The target is a mitochondrial import inner membrane translocase subunit from Adineta ricciae, possibly a single domain of that protein. Its binding site runs along helical segments and a loop between them.

Target sequence: MSLEPGKLDVSQRRQIMTTVQQQLAIQMAQELLQKLSDKCFKACVPKPGGTLSSSEQKCIGQCSDRYMEAWNIVSRAYGERIKREQQRQ

The starting design is an 88-residue helical minibinder: PSSEEKAKEKFLFALLERLVRKAIKAMAEEEGDEELAEEFEEDLPELAEFFKKLVKGEIKSIEEFVKEFGKNKKEKARRLFLKFINNL

Backbone model:
């Protein structure tokens, strides 16, 4: 480790934070997509076949839209909680 | 026996195509660049395959995406990747 914590310039700190934020977003996306795919597959494809029917494809859209709406609500609430915690500091 | 696993893979691919298309459209609307959207739409099967590898943990970085799809539009490719991730 090369630098004391207080010796990084502003540009270097922003680059590190951006990289860390991107990696966290990728990990969260991986988890979300795995859960979304598993839940929507079980809901939309009760009898697996060779191809997706038009009703199953419509179900993909409805299921994914509903799940992402719930995710956005949770993400927004979490962001408000973090903002509230920052104000208490 | 393995037909369920093949169905899951086809389902995941279809889901990812839908999500990538939404990201392309969102980016095109935000930037007012329908020609860029058409360029990415031509790559949609390859984009969906890339994100399938990302879901499986086989690919873990934005730089791998930019190398594959950036060519002469590296900043637009970065923005598409982040739009996809952030729209989830």
């Amino acid at each position: 480790m090369s630098l004391e914590p207080g010796k990084l310039d502003v540009s270097q700190r922003r680059q590190i934070m951006t990289t860390v934020q991107q990696q966290l977003a990728i990990q969260m996306a991986q988890e979300l997509l795995q859960k979304l795919s598993d839940k929507c597959f079980k809901a939309c494809v009760p009898k697996p076949g060779g191809t997706l029917s038009s009703s199953e494809q419509k179900c993909i859209g409805q299921c994914s839209d509903r799940y992402m709406e719930a995710w956005n609500i949770v993400s927004r609430a979490y962001g408000e909680r973090i903002k509230r915690e920052q104000q208490r500091q | 026996p393995s037909s369920e696993e093949k169905a899951k893979e086809k389902f995941l691919f279809a889901l990812l195509e839908r999500l990538v298309r939404k990201a392309i459209k969102a980016m095109a609307e935000e930037e007012g660049d329908e020609e860029l959207a058409e360029e990415f739409e031509e790559d949609l099967p390859e984009l969906a395959e890339f994100f399938k590898k990302l879901v499986k943990g086989e690919i873990k970085s934005i730089e791998e995406f930019v190398k594959e799809f950036g060519k002469n539009k590296k900043e637009k490719a970065r923005r598409l990747f982040l739009k996809f991730i952030n729209n989830l």

Its first helix lies against target Ser37, Phe41 and Ile60 and reaches the acidic Asp65, while its second and fourth helices meet the target stretch from Gln22 to Gln34. Nothing here is measured: every structure and effect on binding comes from computational prediction. Each variant carries edits to the binder and is compared with the parent, the best design so far.

## Variant 1

Once p.Ile59Leu/p.Ile85Trp is made, the predicted interaction with the target is undermined. Leu59 gains a backbone hydrogen bond to target Gln30, but Trp85 touches only target Ala29, where isoleucine also covered Ala25. The bulky indole may fit this patch poorly, though neither edit is tested alone. The parent stays.

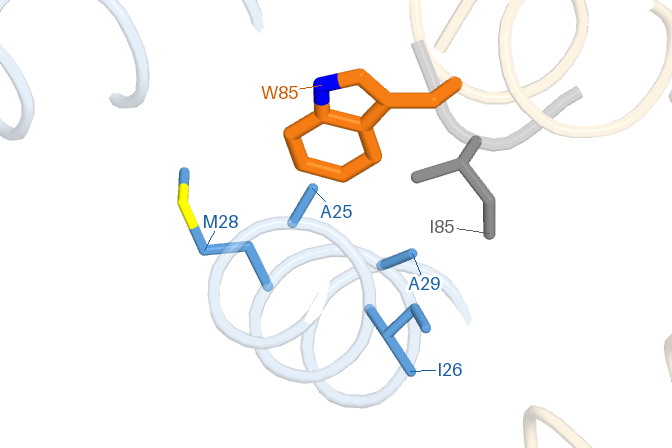
Close-up of p.Ile85Trp near target Ala25 and Ala29, with the old side chain gray, the new one orange and target residues blue. Each close-up shows one of several predicted models, with close polar atoms joined by dashes; the text follows the consensus of the predictions, so the two can differ.

## Variant 2

The pair p.Ile62Val/p.Phe84Met probably makes no difference to predicted binding. Either residue at 62 only grazes target Gln22 and Ile26. Met84 loses the phenylalanine's contact with target Leu33, while binder Leu54 trades a hydrogen bond for extra packing, which may compensate. Neither edit is kept.

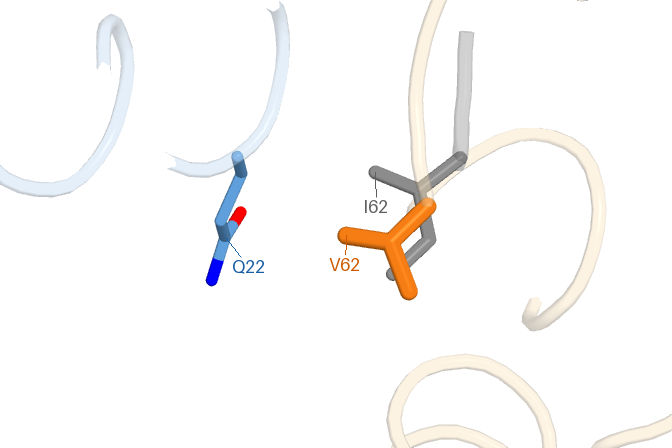
Close-up of p.Ile62Val beside target Gln22.

## Variant 3

For p.Leu82Arg, the computed change in binding is essentially none. Leucine in the fourth helix rests against target Gln22, whereas arginine hardly reaches it. Binder Glu4 also loses contact with target Phe41. Both contacts appear dispensable, and the parent stays.

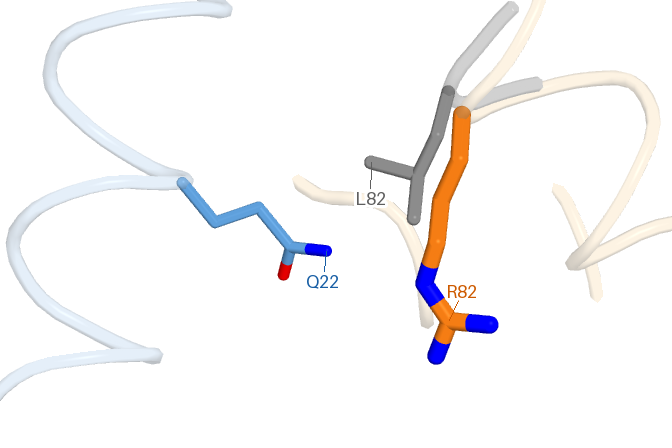
Close-up of p.Leu82Arg beside target Gln22.

## Variant 4

The p.Arg18Lys/p.Ile62Gln variant is expected to bind more weakly than the parent. Lys18 still lies against target Gly61 but loses arginine's salt bridge to target Asp65, while position 62 remains marginal. The lost bridge is the likelier cause: keeping a charge does not preserve arginine's reach or geometry. Both edits are dropped.

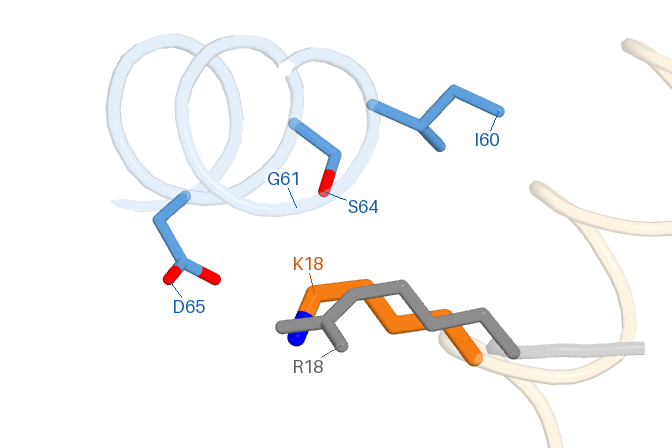
Close-up of p.Arg18Lys near target Gly61, Ser64 and Asp65.

## Variant 5

In the model, p.Leu15Ile/p.Lys60Leu looks like a worse binder than the parent. Leu15, in the first helix, touches target Leu36, Ser37 and Ile60; isoleucine retains only Leu36. Branching nearer the backbone plausibly spoils the fit, although the edit at binder loop position 60, scarcely in contact either way, may contribute. The parent stays.

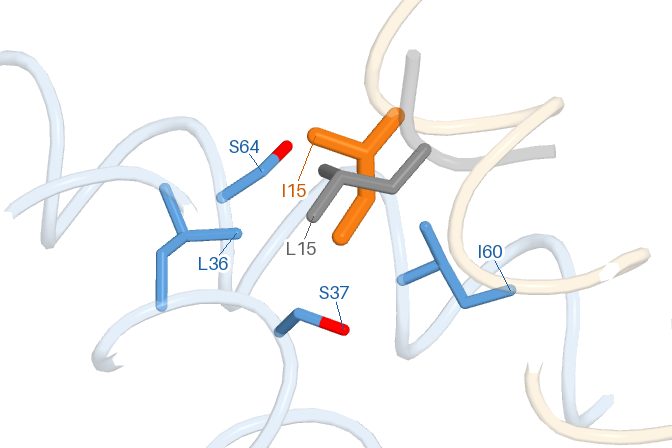
Close-up of p.Leu15Ile among target Leu36, Ser37 and Ile60.

## Variant 6

The predicted effect of p.Lys8Arg/p.Arg18His on binding is favorable. Arg8 keeps lysine's contact with target Phe41 and adds a salt bridge to target Asp38. His18 stays against target Gly61, replacing the salt bridge with hydrogen bonds to target Ser64 and Asp65. Both side chains find suitable polar partners, so the credit cannot be divided. This variant becomes the parent.

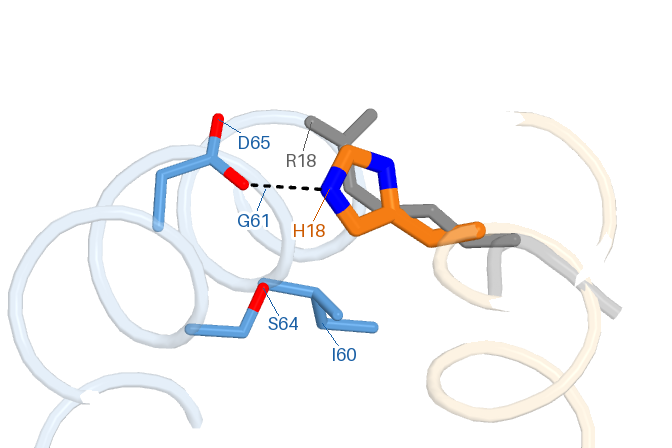
Close-up of p.Arg18His near target Gly61, Ser64 and Asp65.

## Variant 7

With p.Asn87Arg, the modelled interaction is preserved as in the parent. Asparagine, near the binder's C-terminus, skims target Met68 and Asn72, and arginine skims only Met68. The new charge finds no partner, and the edit is not kept.

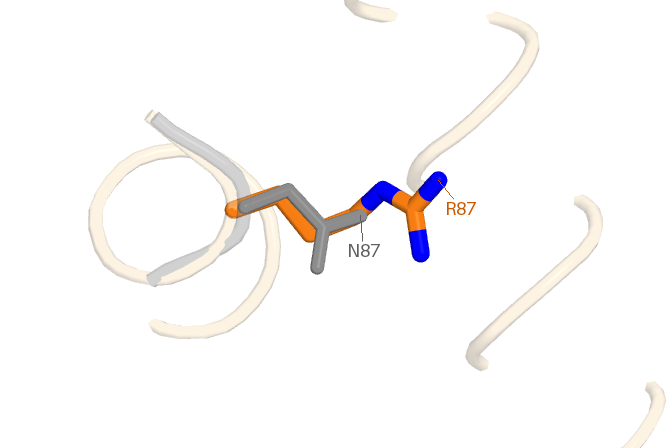
Close-up of p.Asn87Arg, with no target residue near enough to draw.

## Variant 8

By prediction, p.Glu4Pro/p.Arg8Pro probably impairs binding. Pro4 gives up contact with target Phe41. Pro8 still touches that ring but loses the salt bridge to target Asp38, and binder His18 loses its hydrogen bonds. Proline lacks a backbone amide hydrogen, so it may disturb the first helix well beyond the edited positions. The parent stays.

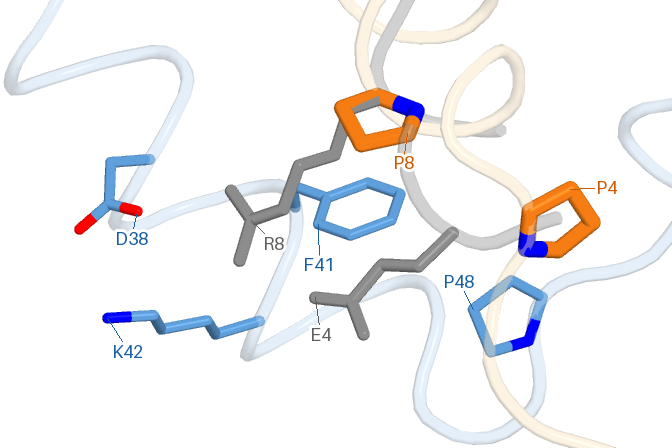
Close-up of p.Glu4Pro/p.Arg8Pro near target Asp38, Phe41 and Pro48.

## Variant 9

For p.Leu19Val/p.Leu54Lys, the computed change in binding is a large decrease. In the parent, Leu19 lightly brushes target Leu33, Leu36 and Ser64, while Leu54 packs against target Ile26 and hydrogen-bonds through its backbone to target Gln30. The variant cannot be placed reliably on the target, so its contacts are unknown. Shrinking one leucine and replacing another with a charged residue could disrupt the interface or the binder's own fold. Neither edit is kept.

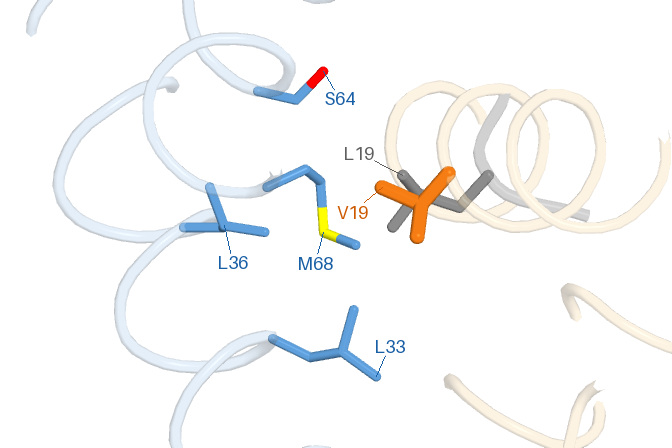
Close-up of p.Leu19Val near target Leu33, Leu36, Ser64 and Met68.

## Variant 10

The p.His18Arg/p.Phe84Tyr variant is expected to bind far more weakly than the parent. Arg18 exchanges histidine's hydrogen bonds for the original salt bridge to target Asp65, and Tyr84 largely loses contact with target Leu33. Methionine lost that contact without evident cost, so the contacts alone do not explain so large a drop. Tyrosine's hydroxyl may be hard to accommodate, or losing histidine may matter. The parent stays.

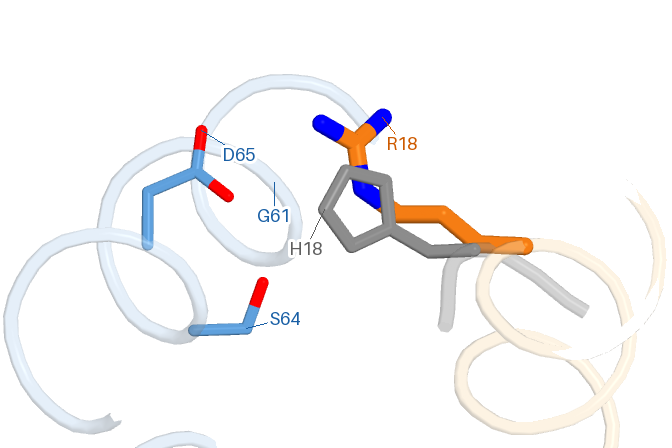
Close-up of p.His18Arg near target Gly61, Ser64 and Asp65.

## Variant 11

The p.Lys60Asn variant looks neither better nor worse than the parent in predicted binding. Lysine in this binder loop only grazes target Gln23 and Ile26, whereas asparagine hydrogen-bonds to target Gln30. Meanwhile, binder His18 loses its bond to target Ser64. The changes may cancel or both be minor, and the edit is not kept.

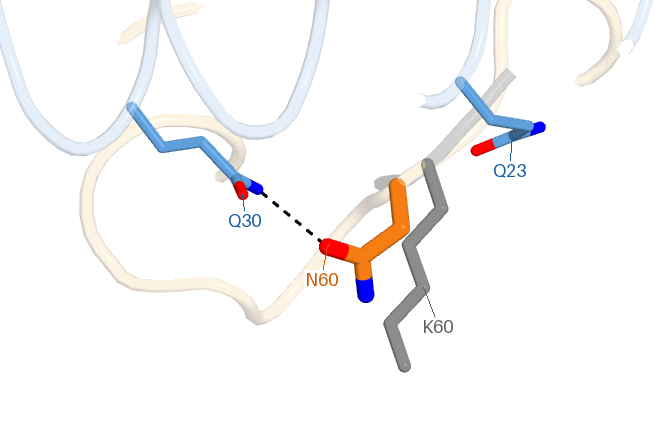
Close-up of p.Lys60Asn near target Gln23 and Gln30.

## Variant 12

The computed verdict on p.Arg8Lys/p.Lys10Arg is neutral. Lys8 keeps contact with target Phe41 but loses the bridge to target Asp38. Arg10 hydrogen-bonds to the backbone of target Gly49 as well as Gly50, which lysine already reached, and binder His18 again releases target Ser64. Either the new loop bond offsets the losses or these interactions count for little. The parent stays.

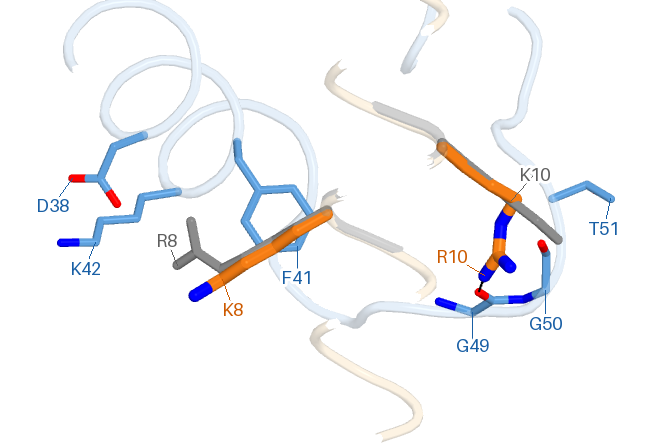
Close-up of p.Arg8Lys/p.Lys10Arg near target Asp38, Phe41, Gly49 and Gly50.

## Variant 13

Once p.Phe11Tyr/p.Leu88Lys is made, the predicted interaction is severely undermined. Phe11 nestles among target Ser37, Cys40, Phe41, Val45 and Ile60; tyrosine keeps most of these but loses Val45. Terminal Leu88 packs against target Ala29, Leu33 and Met68 and makes a backbone hydrogen bond to target Trp71, while lysine holds no stable contact. Both edits bring polar groups to largely hydrophobic surfaces, so either could be responsible. Both are dropped.

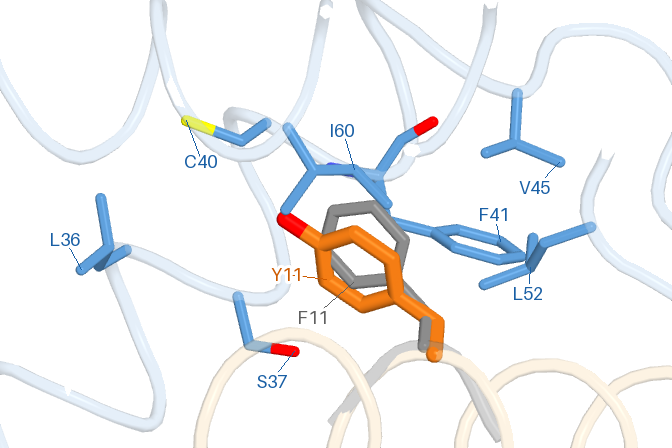
Close-up of p.Phe11Tyr among target Ser37, Cys40, Phe41, Val45 and Ile60.

## Variant 14

In the prediction, p.Ile85Lys probably impairs binding. Isoleucine spans target Ala25 and Ala29, but lysine reaches only Ala25, and these methyl side chains offer its charge no partner. Tryptophan also covered the patch incompletely, suggesting that a compact hydrophobic residue suits it. The parent stays.

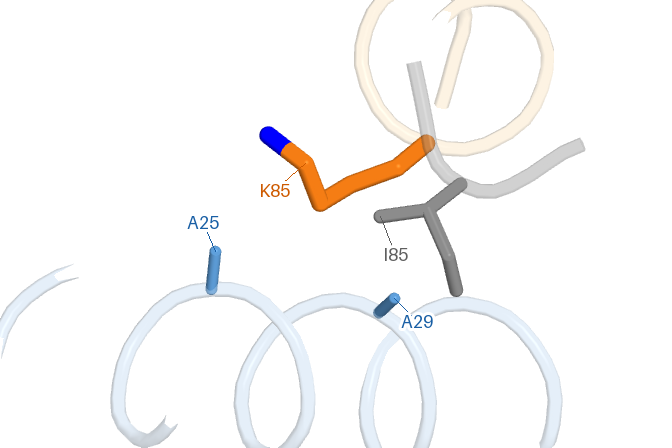
Close-up of p.Ile85Lys beside target Ala25 and Ala29.

## Variant 15

For p.Glu4Lys/p.Phe81His, the modelled change in binding is a large decrease. Lys4 only brushes target Phe41, against which glutamate packed, while His81 retains phenylalanine's contact with target Ile26. These small shifts do not explain the outcome. The charge reversal near the helix start or the more polar ring might be responsible. Neither edit is kept.

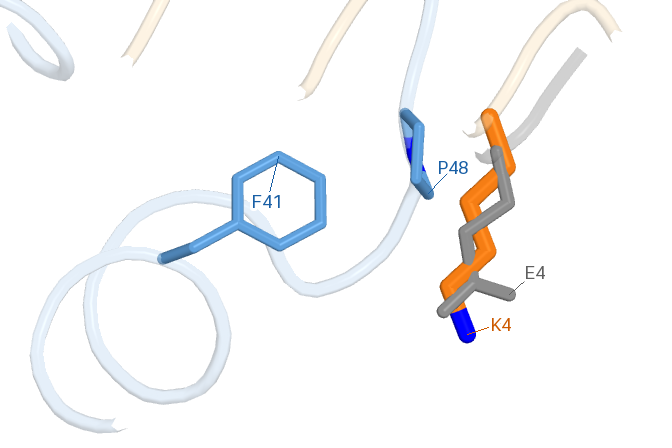
Close-up of p.Glu4Lys near target Phe41 and Pro48.

## Variant 16

The p.Phe81Met/p.Asn87Gln variant is expected to bind on par with the parent. Met81 loses steady contact with target Ile26, Gln87 remains at the fringe by target Met68, and binder Leu16 slips off target Leu33. An aromatic ring at 81 therefore seems unnecessary, at least when the replacement is nonpolar. The parent stays.

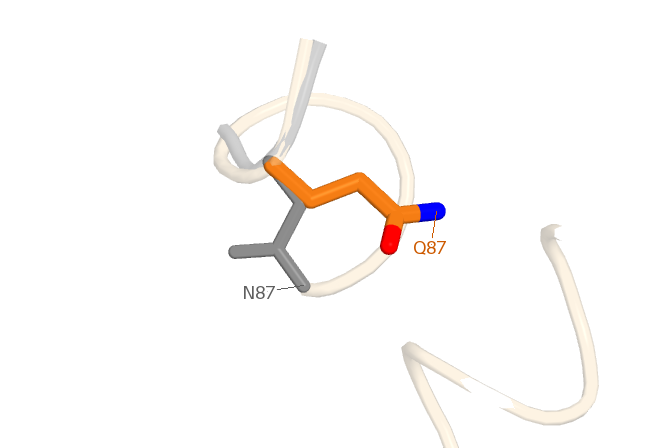
Close-up of p.Asn87Gln, with no target residue near enough to draw.

## Variant 17

In the model, p.Ala7Leu looks like a better binder than the parent. Alanine in the first helix touches target Phe41 and Pro48; leucine keeps both and extends to Thr51 and Leu52 in the target loop. The larger side chain presumably fills space that alanine left open, outweighing the loss of binder His18's bond to target Ser64. This edit is carried forward.

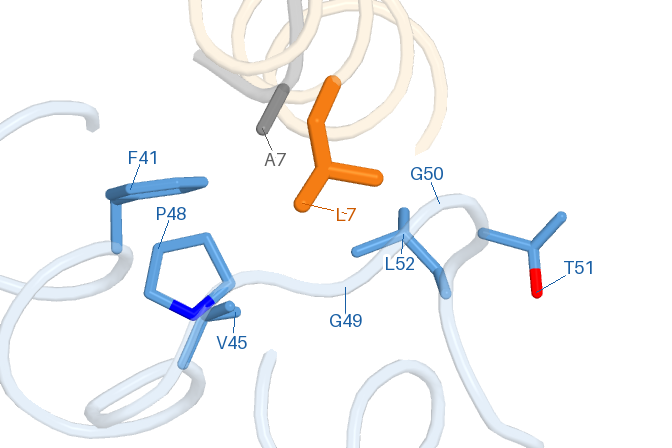
Close-up of p.Ala7Leu near target Phe41, Pro48, Thr51 and Leu52.

## What the target wants

The best design overall carries p.Ala7Leu/p.Lys8Arg/p.Arg18His. It is predicted to bind better than the starting design, with a confidently modelled interface.

Final sequence: PSSEEKLREKFLFALLEHLVRKAIKAMAEEEGDEELAEEFEEDLPELAEFFKKLVKGEIKSIEEFVKEFGKNKKEKARRLFLKFINNL

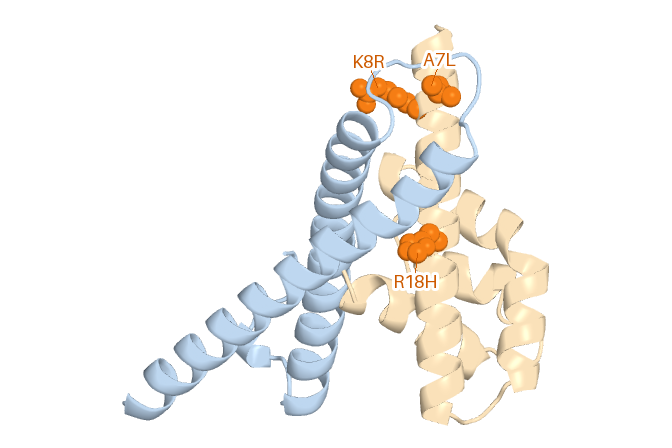
The final complex, with the target pale blue, the binder pale orange and side chains that differ from the start as orange spheres.

The predictions favor a hydrophobic face on the binder's first helix: Leu7 reaching the target loop, Phe11 beside target Phe41 and Ile60, and Leu15 against target Leu36. Around it they favor polar partners for the target's acids, with Arg8 at target Asp38, and His18 and Lys22 at target Asp65. Further along, binder Leu54, Ile85 and Leu88 supply aliphatic packing against the target helix bearing Ala25, Ile26, Ala29 and Leu33.

The predictions disfavor lysine at binder position 85. With less certainty, because the edits come in pairs, they also disfavor prolines in the first helix, lysine at 4, 18, 54 or 88, isoleucine at 15, valine at 19, tryptophan at 85, and more polar rings at 11, 81 or 84. Peripheral binder positions 60, 62, 82 and 87 tolerate some substitutions but show no predicted gain.